The target is a peptidoglycan-binding protein from Evtepia.

Target sequence: MSTSLPPAFSLGPVSTLQEMLRTIAFVNRSLPFLRPTGRFDEETLEAVMMFQKINGFPVTGIVDRRTWDAIMNAFLQAYSHLAPPRTVTIFSQGAELIHPGQSSPLLRPLQDMFRALAEILEGIASTPSTGVLDEDTTANLRWLQGHSGLPQTGVLDQNTWEMLVRLFETFVSQKPVQKIDNNQKTHL

Starting minibinder: MEVLFKEPNYELVREGDSIVLYLKDPEDGERYKFEFDADDELEAYNNFLFTVRLFFKYGIRIKR

The two are predicted to dock like this:
Amino acid sequence: MSTSLPPAFSLGPVSTLQEMLRTIAFVNRSLPFLRPTGRFDEETLEAVMMFQKINGFPVTGIVDRRTWDAIMNAFLQAYSHLAPPRTVTIFSQGAELIHPGQSSPLLRPLQDMFRALAEILEGIASTPSTGVLDEDTTANLRWLQGHSGLPQTGVLDQNTWEMLVRLFETFVSQKPVQKIDNNQKTHL
Amino acid sequence: MEVLFKEPNYELVREGDSIVLYLKDPEDGERYKFEFDADDELEAYNNFLFTVRLFFKYGIRIKR
Repeated sequence: MSTSLPPAFSLGPVSTLQEMLRTIAFVNRSLPFLRPTGRFDEETLEAVMMFQKINGFPVTGIVDRRTWDAIMNAFLQAYSHLAPPRTVTIFSQGAELIHPGQSSPLLRPLQDMFRALAEILEGIASTPSTGVLDEDTTANLRWLQGHSGLPQTGVLDQNTWEMLVRLFETFVSQKPVQKIDNNQKTHL
Repeated sequence: MEVLFKEPNYELVREGDSIVLYLKDPEDGERYKFEFDADDELEAYNNFLFTVRLFFKYGIRIKR
């Protein structure tokens, strides 16, 4: 189980480059999966040239500043796919937190998701779709925040929303979790 | 069928057109199957890491 990224910024520049390109290859299957050998080898050259081609740069194989910065930016984007859900702006700037007692159209689908999750997971109150951040909904947000490593504020913010959506997708939507019957014991 | 990760309490495998997480809750021994779409392998991998973290770092519990 590898939930941490390599400490790319503590490595030499060629190893750092190779780790970044390898990470990008998880989201861009046109790139090869490099071994971070620390040597600028032929596989590394091919990966740089392919990256340049994909991004509309001159295909030189030279990691100039423009190419390096683009690789770094692509790495940071790919990195979010290996960690908890990245911030997607649902809330516009600065004023968009929903505090306990407040109303919002976002709260009805949120309460629907908690109601579905309450049928599957321990510790969640079944919430009617009131559109109000009522006591039970606030308690559910604090539960989610605690199980997600977030501050347990009971305030709906972007990070909390993203964690709820991923939890819902994991346990409820598309292909719901299945309890394994003893008769289906093919693993573990 | 291809085993991608294997640990005492979970196993990630490729089964046909799916990536499947088999998971055993260490508290009660209950076993679960999470099926992820193999067409988006990176998203399947992210879902795998998220789910393992929920169970083994944050102690989430499934009813029944």

All structures and binding outcomes here are computed predictions, not measurements.

## Variant 1: R31K

Can lysine replace binder Arg31, a fourth-strand residue that rests against target Ile180 and pairs with its backbone?

The edit is predicted to be harmless, and the starting design remains the current lead. Lys31 keeps both contacts and adds a hydrogen bond to the backbone of target Leu188. Backbone pairing needs no particular side chain, which may explain the tolerance.

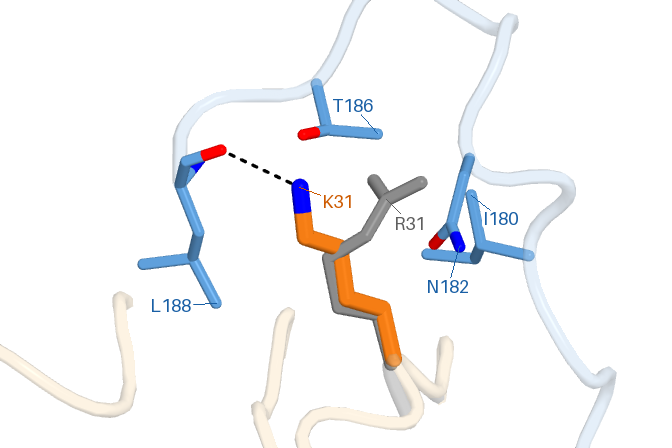
R31K near target Ile180 and Leu188, with the old side chain overlaid in gray, the new one orange and target residues blue. Here and below, any dashes link polar atoms that lie close in one sampled model; the text goes by what most predictions agree on, which may be fewer bonds.

## Variant 2: L23A, N47L, Y58H, R61E

What happens when these edits come together? Binder Leu23 grazes target Leu188, Asn47 hydrogen-bonds to target Arg166, Tyr58 lies against target His147 and Ser148, and Arg61 pairs backbones with target Glu122.

The variant is far inferior by the score and is dropped. It cannot be placed reliably on the target, so the contacts offer no explanation and no single edit can be blamed.

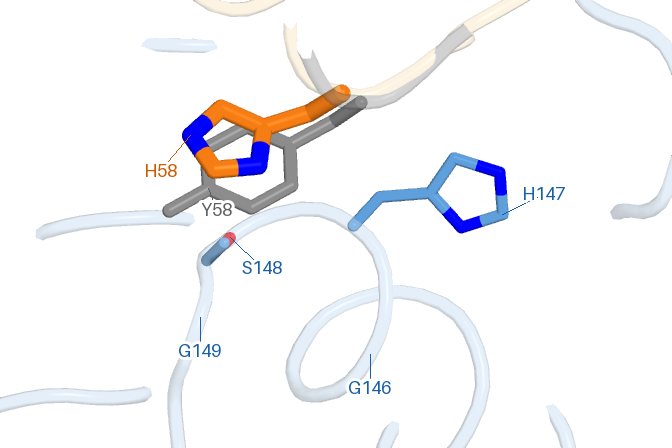
Y58H overlaid on the earlier pose, near target His147 and Ser148.

## Variant 3: L23I

Does branching matter at binder Leu23, which sits in the third strand and only brushes target Leu188?

L23I is predicted to be helpful, and this variant becomes the current lead. Ile23 makes the same marginal contact, leaving the gain unexplained by the interface. Isoleucine's preference for strands might steady the binder's fold.

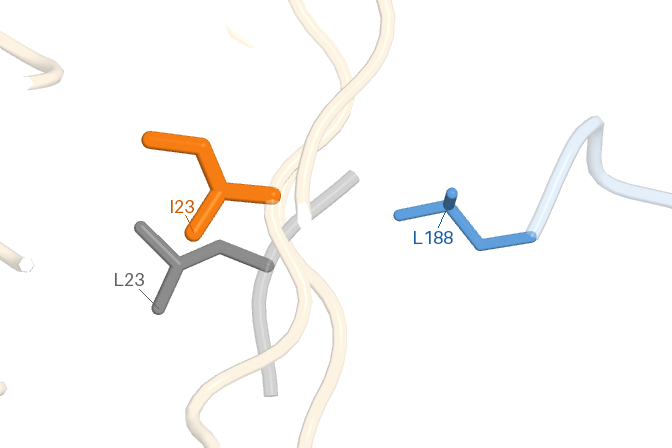
L23I beside target Leu188.

## Variant 4: R61H

How does histidine fare in place of binder Arg61, a loop residue that leans on target Glu122 and bonds to its backbone?

The variant is predicted to bind worse, so arginine stays. His61 preserves both contacts, but a mostly neutral side chain may be less attractive to the acidic glutamate.

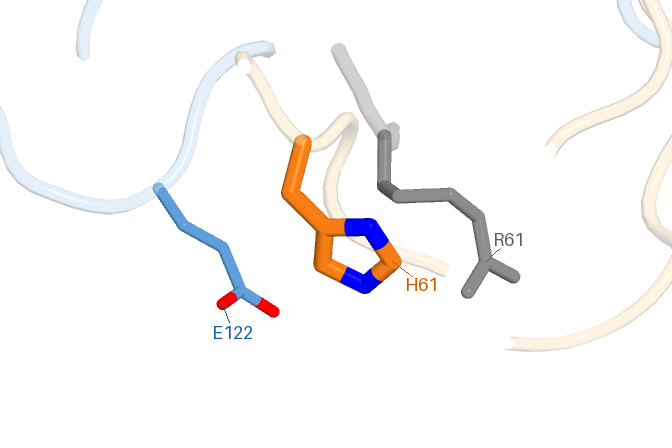
R61H beside target Glu122.

## Variant 5: F34L

What follows from putting leucine at binder Phe34, whose ring reaches from the fourth strand to target Thr170, Phe171 and Val177?

The edit is predicted to be harmful and is not kept. Leu34 retains only Val177, and binder Leu54 and Ile62 also lose target Phe171. The larger ring probably holds this hydrophobic cluster together.

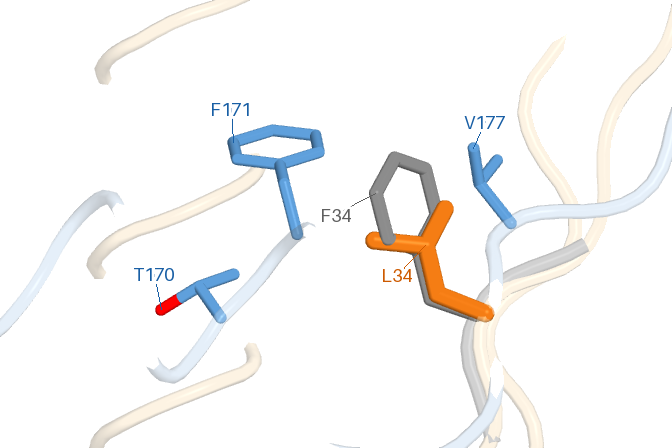
F34L overlaid near target Thr170, Phe171 and Val177.

## Variant 6: E35K, L42D, Y45F, N47F

How does the binder take one strand edit and three helix edits? Its Glu35 touches target Lys175, Leu42 meets target His81 and Leu82, Tyr45 touches target Phe26 and hydrogen-bonds to target Arg22, and Asn47 grazes target Arg166.

Predicted binding is far worse, and the current lead stands. Lys35 and Asp42 have no stable partners, Phe45 keeps only Phe26, and Phe47 lies against target Arg166 and Thr170. Lysine facing lysine and a charge beside Leu82 are plausible costs, though neither is isolated.

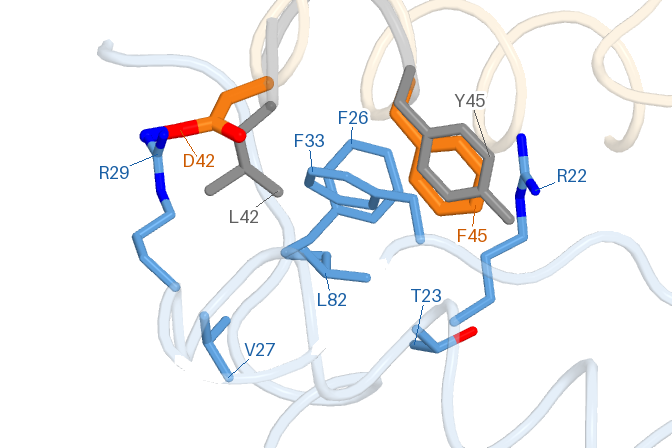
L42D and Y45F with target Arg22, Phe26 and Leu82.

## Variant 7: E11A

What if binder Glu11, lying against target His187 from the second strand, is trimmed to alanine?

The score is essentially unchanged, and Glu11 stays. Ala11 only skims target His187 and Leu188, while binder Lys6 gains a hydrogen bond to the His187 backbone. The glutamate appears dispensable.

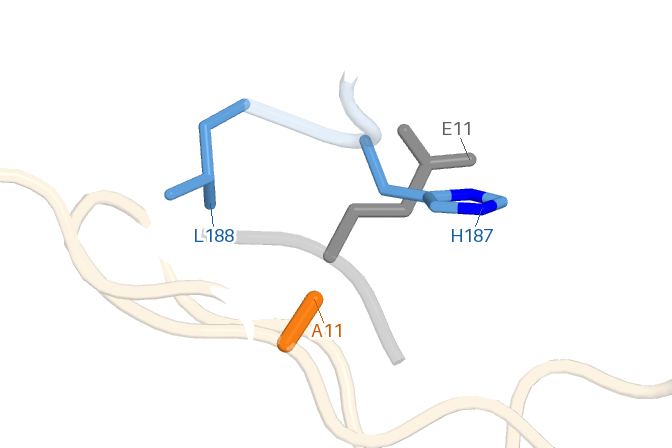
E11A near target His187 and Leu188.

## Variant 8: P8E

Does it matter if binder Pro8, a loop residue just within reach of target Leu188, becomes glutamate?

The edit is predicted to be harmless but is not adopted. Glu8 remains equally peripheral, which probably explains why its charge and flexibility matter little.

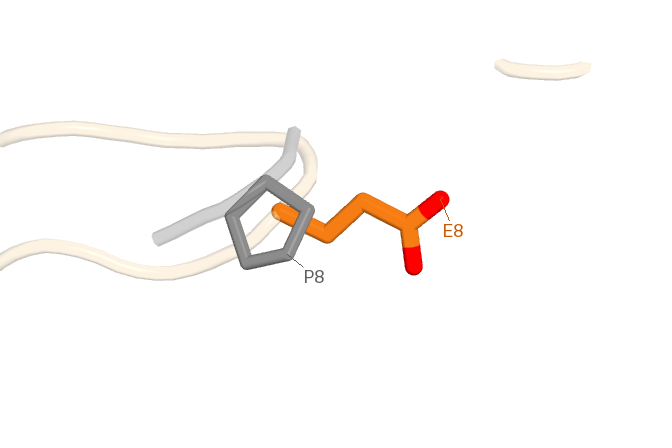
P8E, with no target residue near enough to draw.

## Variant 9: Y58W

How does a larger ring suit binder Tyr58, which sits on the helix against target His147, Ser148 and Gly149?

Tryptophan is inferior by the score, so tyrosine remains. Trp58 loses Gly149 and the binder shifts: its Glu43 meets target Pro84, while its Glu15 loses a hydrogen bond to target His187. The bulkier ring may fit only by displacing the binder.

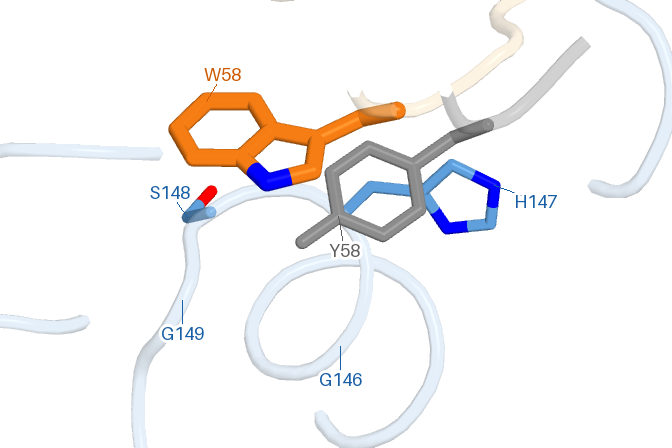
Y58W against target His147, Ser148 and Gly149.

## Variant 10: L4I, N46R, N47T, L54F

What do these edits do jointly? Binder Leu4, in the first strand, grazes target Arg29. On the binder's helix, Asn46 and Asn47 brush target Arg166, Asn46 also skims target Leu82, and Leu54 contacts target Leu167 and Phe171.

The combination is predicted to be harmful and is discarded. Ile4 grazes target Phe33, Arg46 bonds to the backbone of target His81, and Phe54 adds target Met163 and Arg166. However, Thr47 has no stable partner, and binder Phe34, Leu42 and Phe50 each lose some packing. The larger side chains may disturb their neighbours' fit.

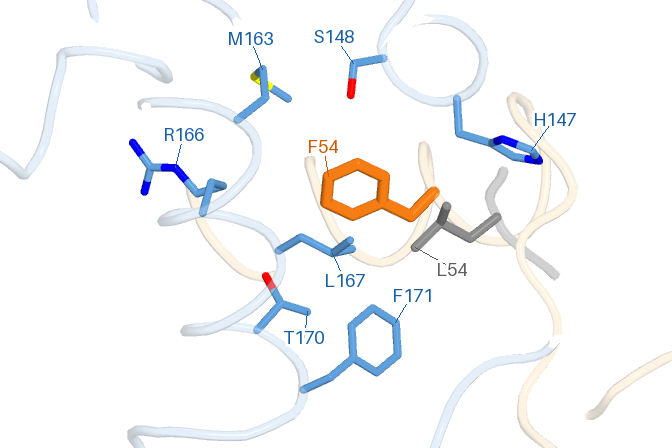
L54F among target Met163, Arg166, Leu167 and Phe171.

## Variant 11: E43Q

Is charge important at binder Glu43, a helix residue in faint contact with target Gln174?

The variant is level with the current lead by the score and is set aside. Gln43 brushes target Arg86 instead, so one marginal contact seems to replace another.

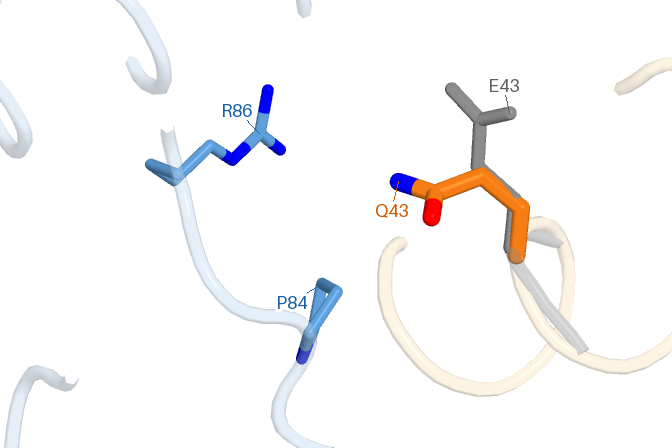
E43Q overlaid near target Pro84 and Arg86.

## Variant 12: E41Q

What about neutralizing binder Glu41, which forms a salt bridge from the helix to target Arg29?

This is predicted to be harmless, though Glu41 is retained. Gln41 gives up the bridge and settles against target Phe26, perhaps offsetting the loss.

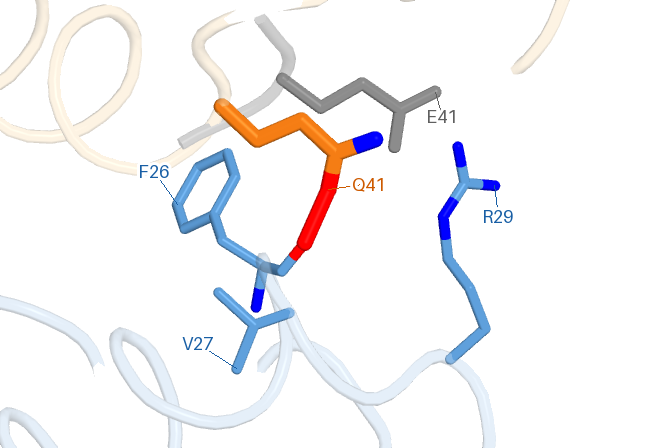
E41Q near target Phe26, Val27 and Arg29.

## Variant 13: T51I

What does isoleucine do in place of binder Thr51, a helix residue that scarcely reaches target Thr170?

The variant is predicted to bind better and becomes the current lead. Ile51 now sits against Thr170, plausibly extending the nearby hydrophobic cluster. Among other changes, binder Ile62 gains target Val177 and binder Arg61 forms a salt bridge with target Glu122, while binder Phe50 loses target Leu167.

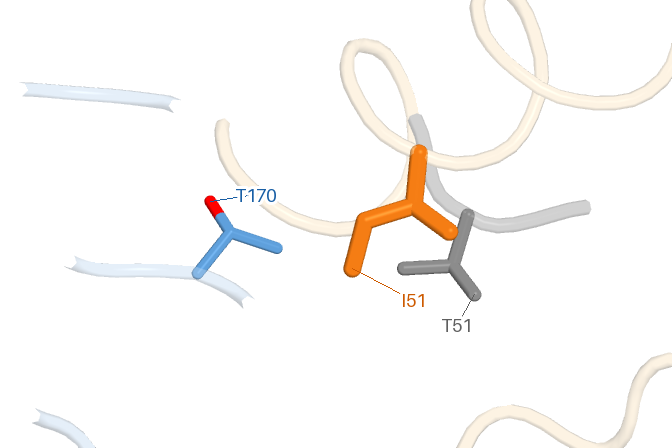
T51I beside target Thr170.

## Variant 14: E11Q

Can glutamine stand in for binder Glu11, which now both touches and hydrogen-bonds to target His187?

Predicted binding is about the same, so the current lead holds. The pose shifts, and Gln11 keeps the contact without the hydrogen bond, again suggesting an undemanding position.

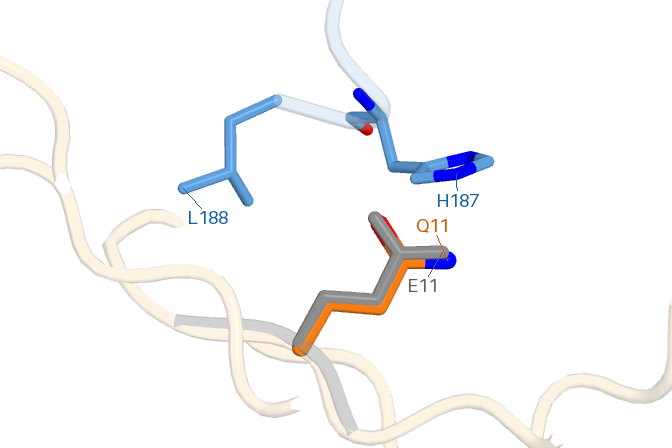
E11Q overlaid near target His187 and Leu188.

## Variant 15: E11A, V20I, N46D, R64N

How do these scattered edits add up? Binder Glu11 bonds to target His187, and binder Asn46 touches target Leu82 while its backbone bonds to target Arg166. The binder's third-strand Val20 and terminal Arg64 have no lasting target contacts.

The variant is superior by the score, and all four edits are kept. Asp46 retains its contacts, adds target Ala83 and forms a salt bridge with Arg166, to which binder Asn47 now hydrogen-bonds. Ala11 only skims His187, Ile20 stays off the interface, and Asn64 grazes target Lys179. The new charge pair is a plausible contributor, but no variant tests N46D alone.

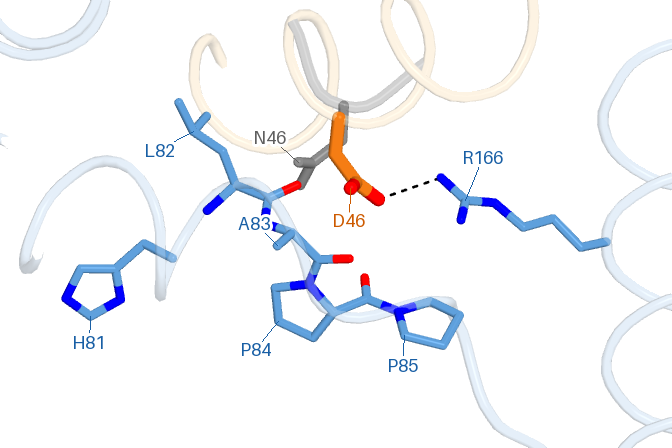
N46D near target Leu82, Ala83 and Arg166.

## The resulting design

The best design carries E11A, V20I, L23I, N46D, T51I and R64N. It is predicted to bind far better than the start, with a confidently modelled interface.

Final sequence: MEVLFKEPNYALVREGDSIILYIKDPEDGERYKFEFDADDELEAYDNFLFIVRLFFKYGIRIKN

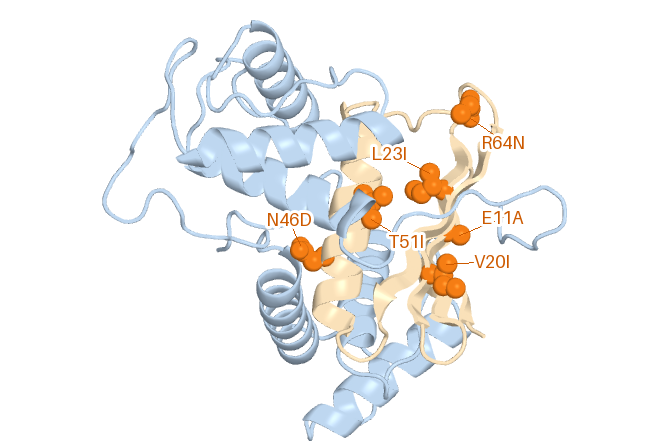
The final complex, with the target pale blue, the binder pale orange and changed side chains as orange spheres.

## What this target wants

The predictions favor a hydrophobic cluster around target Thr170, Phe171 and Val177, supplied by binder Phe34, Ile51, Leu54, Phe55 and Ile62. Phenylalanine is preferred to leucine at binder position 34, and isoleucine to threonine at 51. Isoleucine is also favored at 23, despite minimal target contact.

Backbone bonds join binder Arg31 and Lys33 to target Ile180 and Gln178, and binder Arg61 and Lys63 to target Glu122 and Ile120. Binder position 31 accepts lysine, whereas 61 prefers arginine to histidine. Tyrosine suits position 58, against target His147 to Gly149. Binder Asp46 and Asn47 complement target Arg166, and binder Leu42 suits target Leu82, although that evidence comes from combined edits. Binder positions 8, 11, 41 and 43 tolerate the substitutions tried.

The predictions argue against shrinking binder Phe34, enlarging Tyr58 or removing the charge of Arg61. Less certainly, they disfavor positive charge at binder positions 35 and 46, an acid at 42, and replacing Asn47.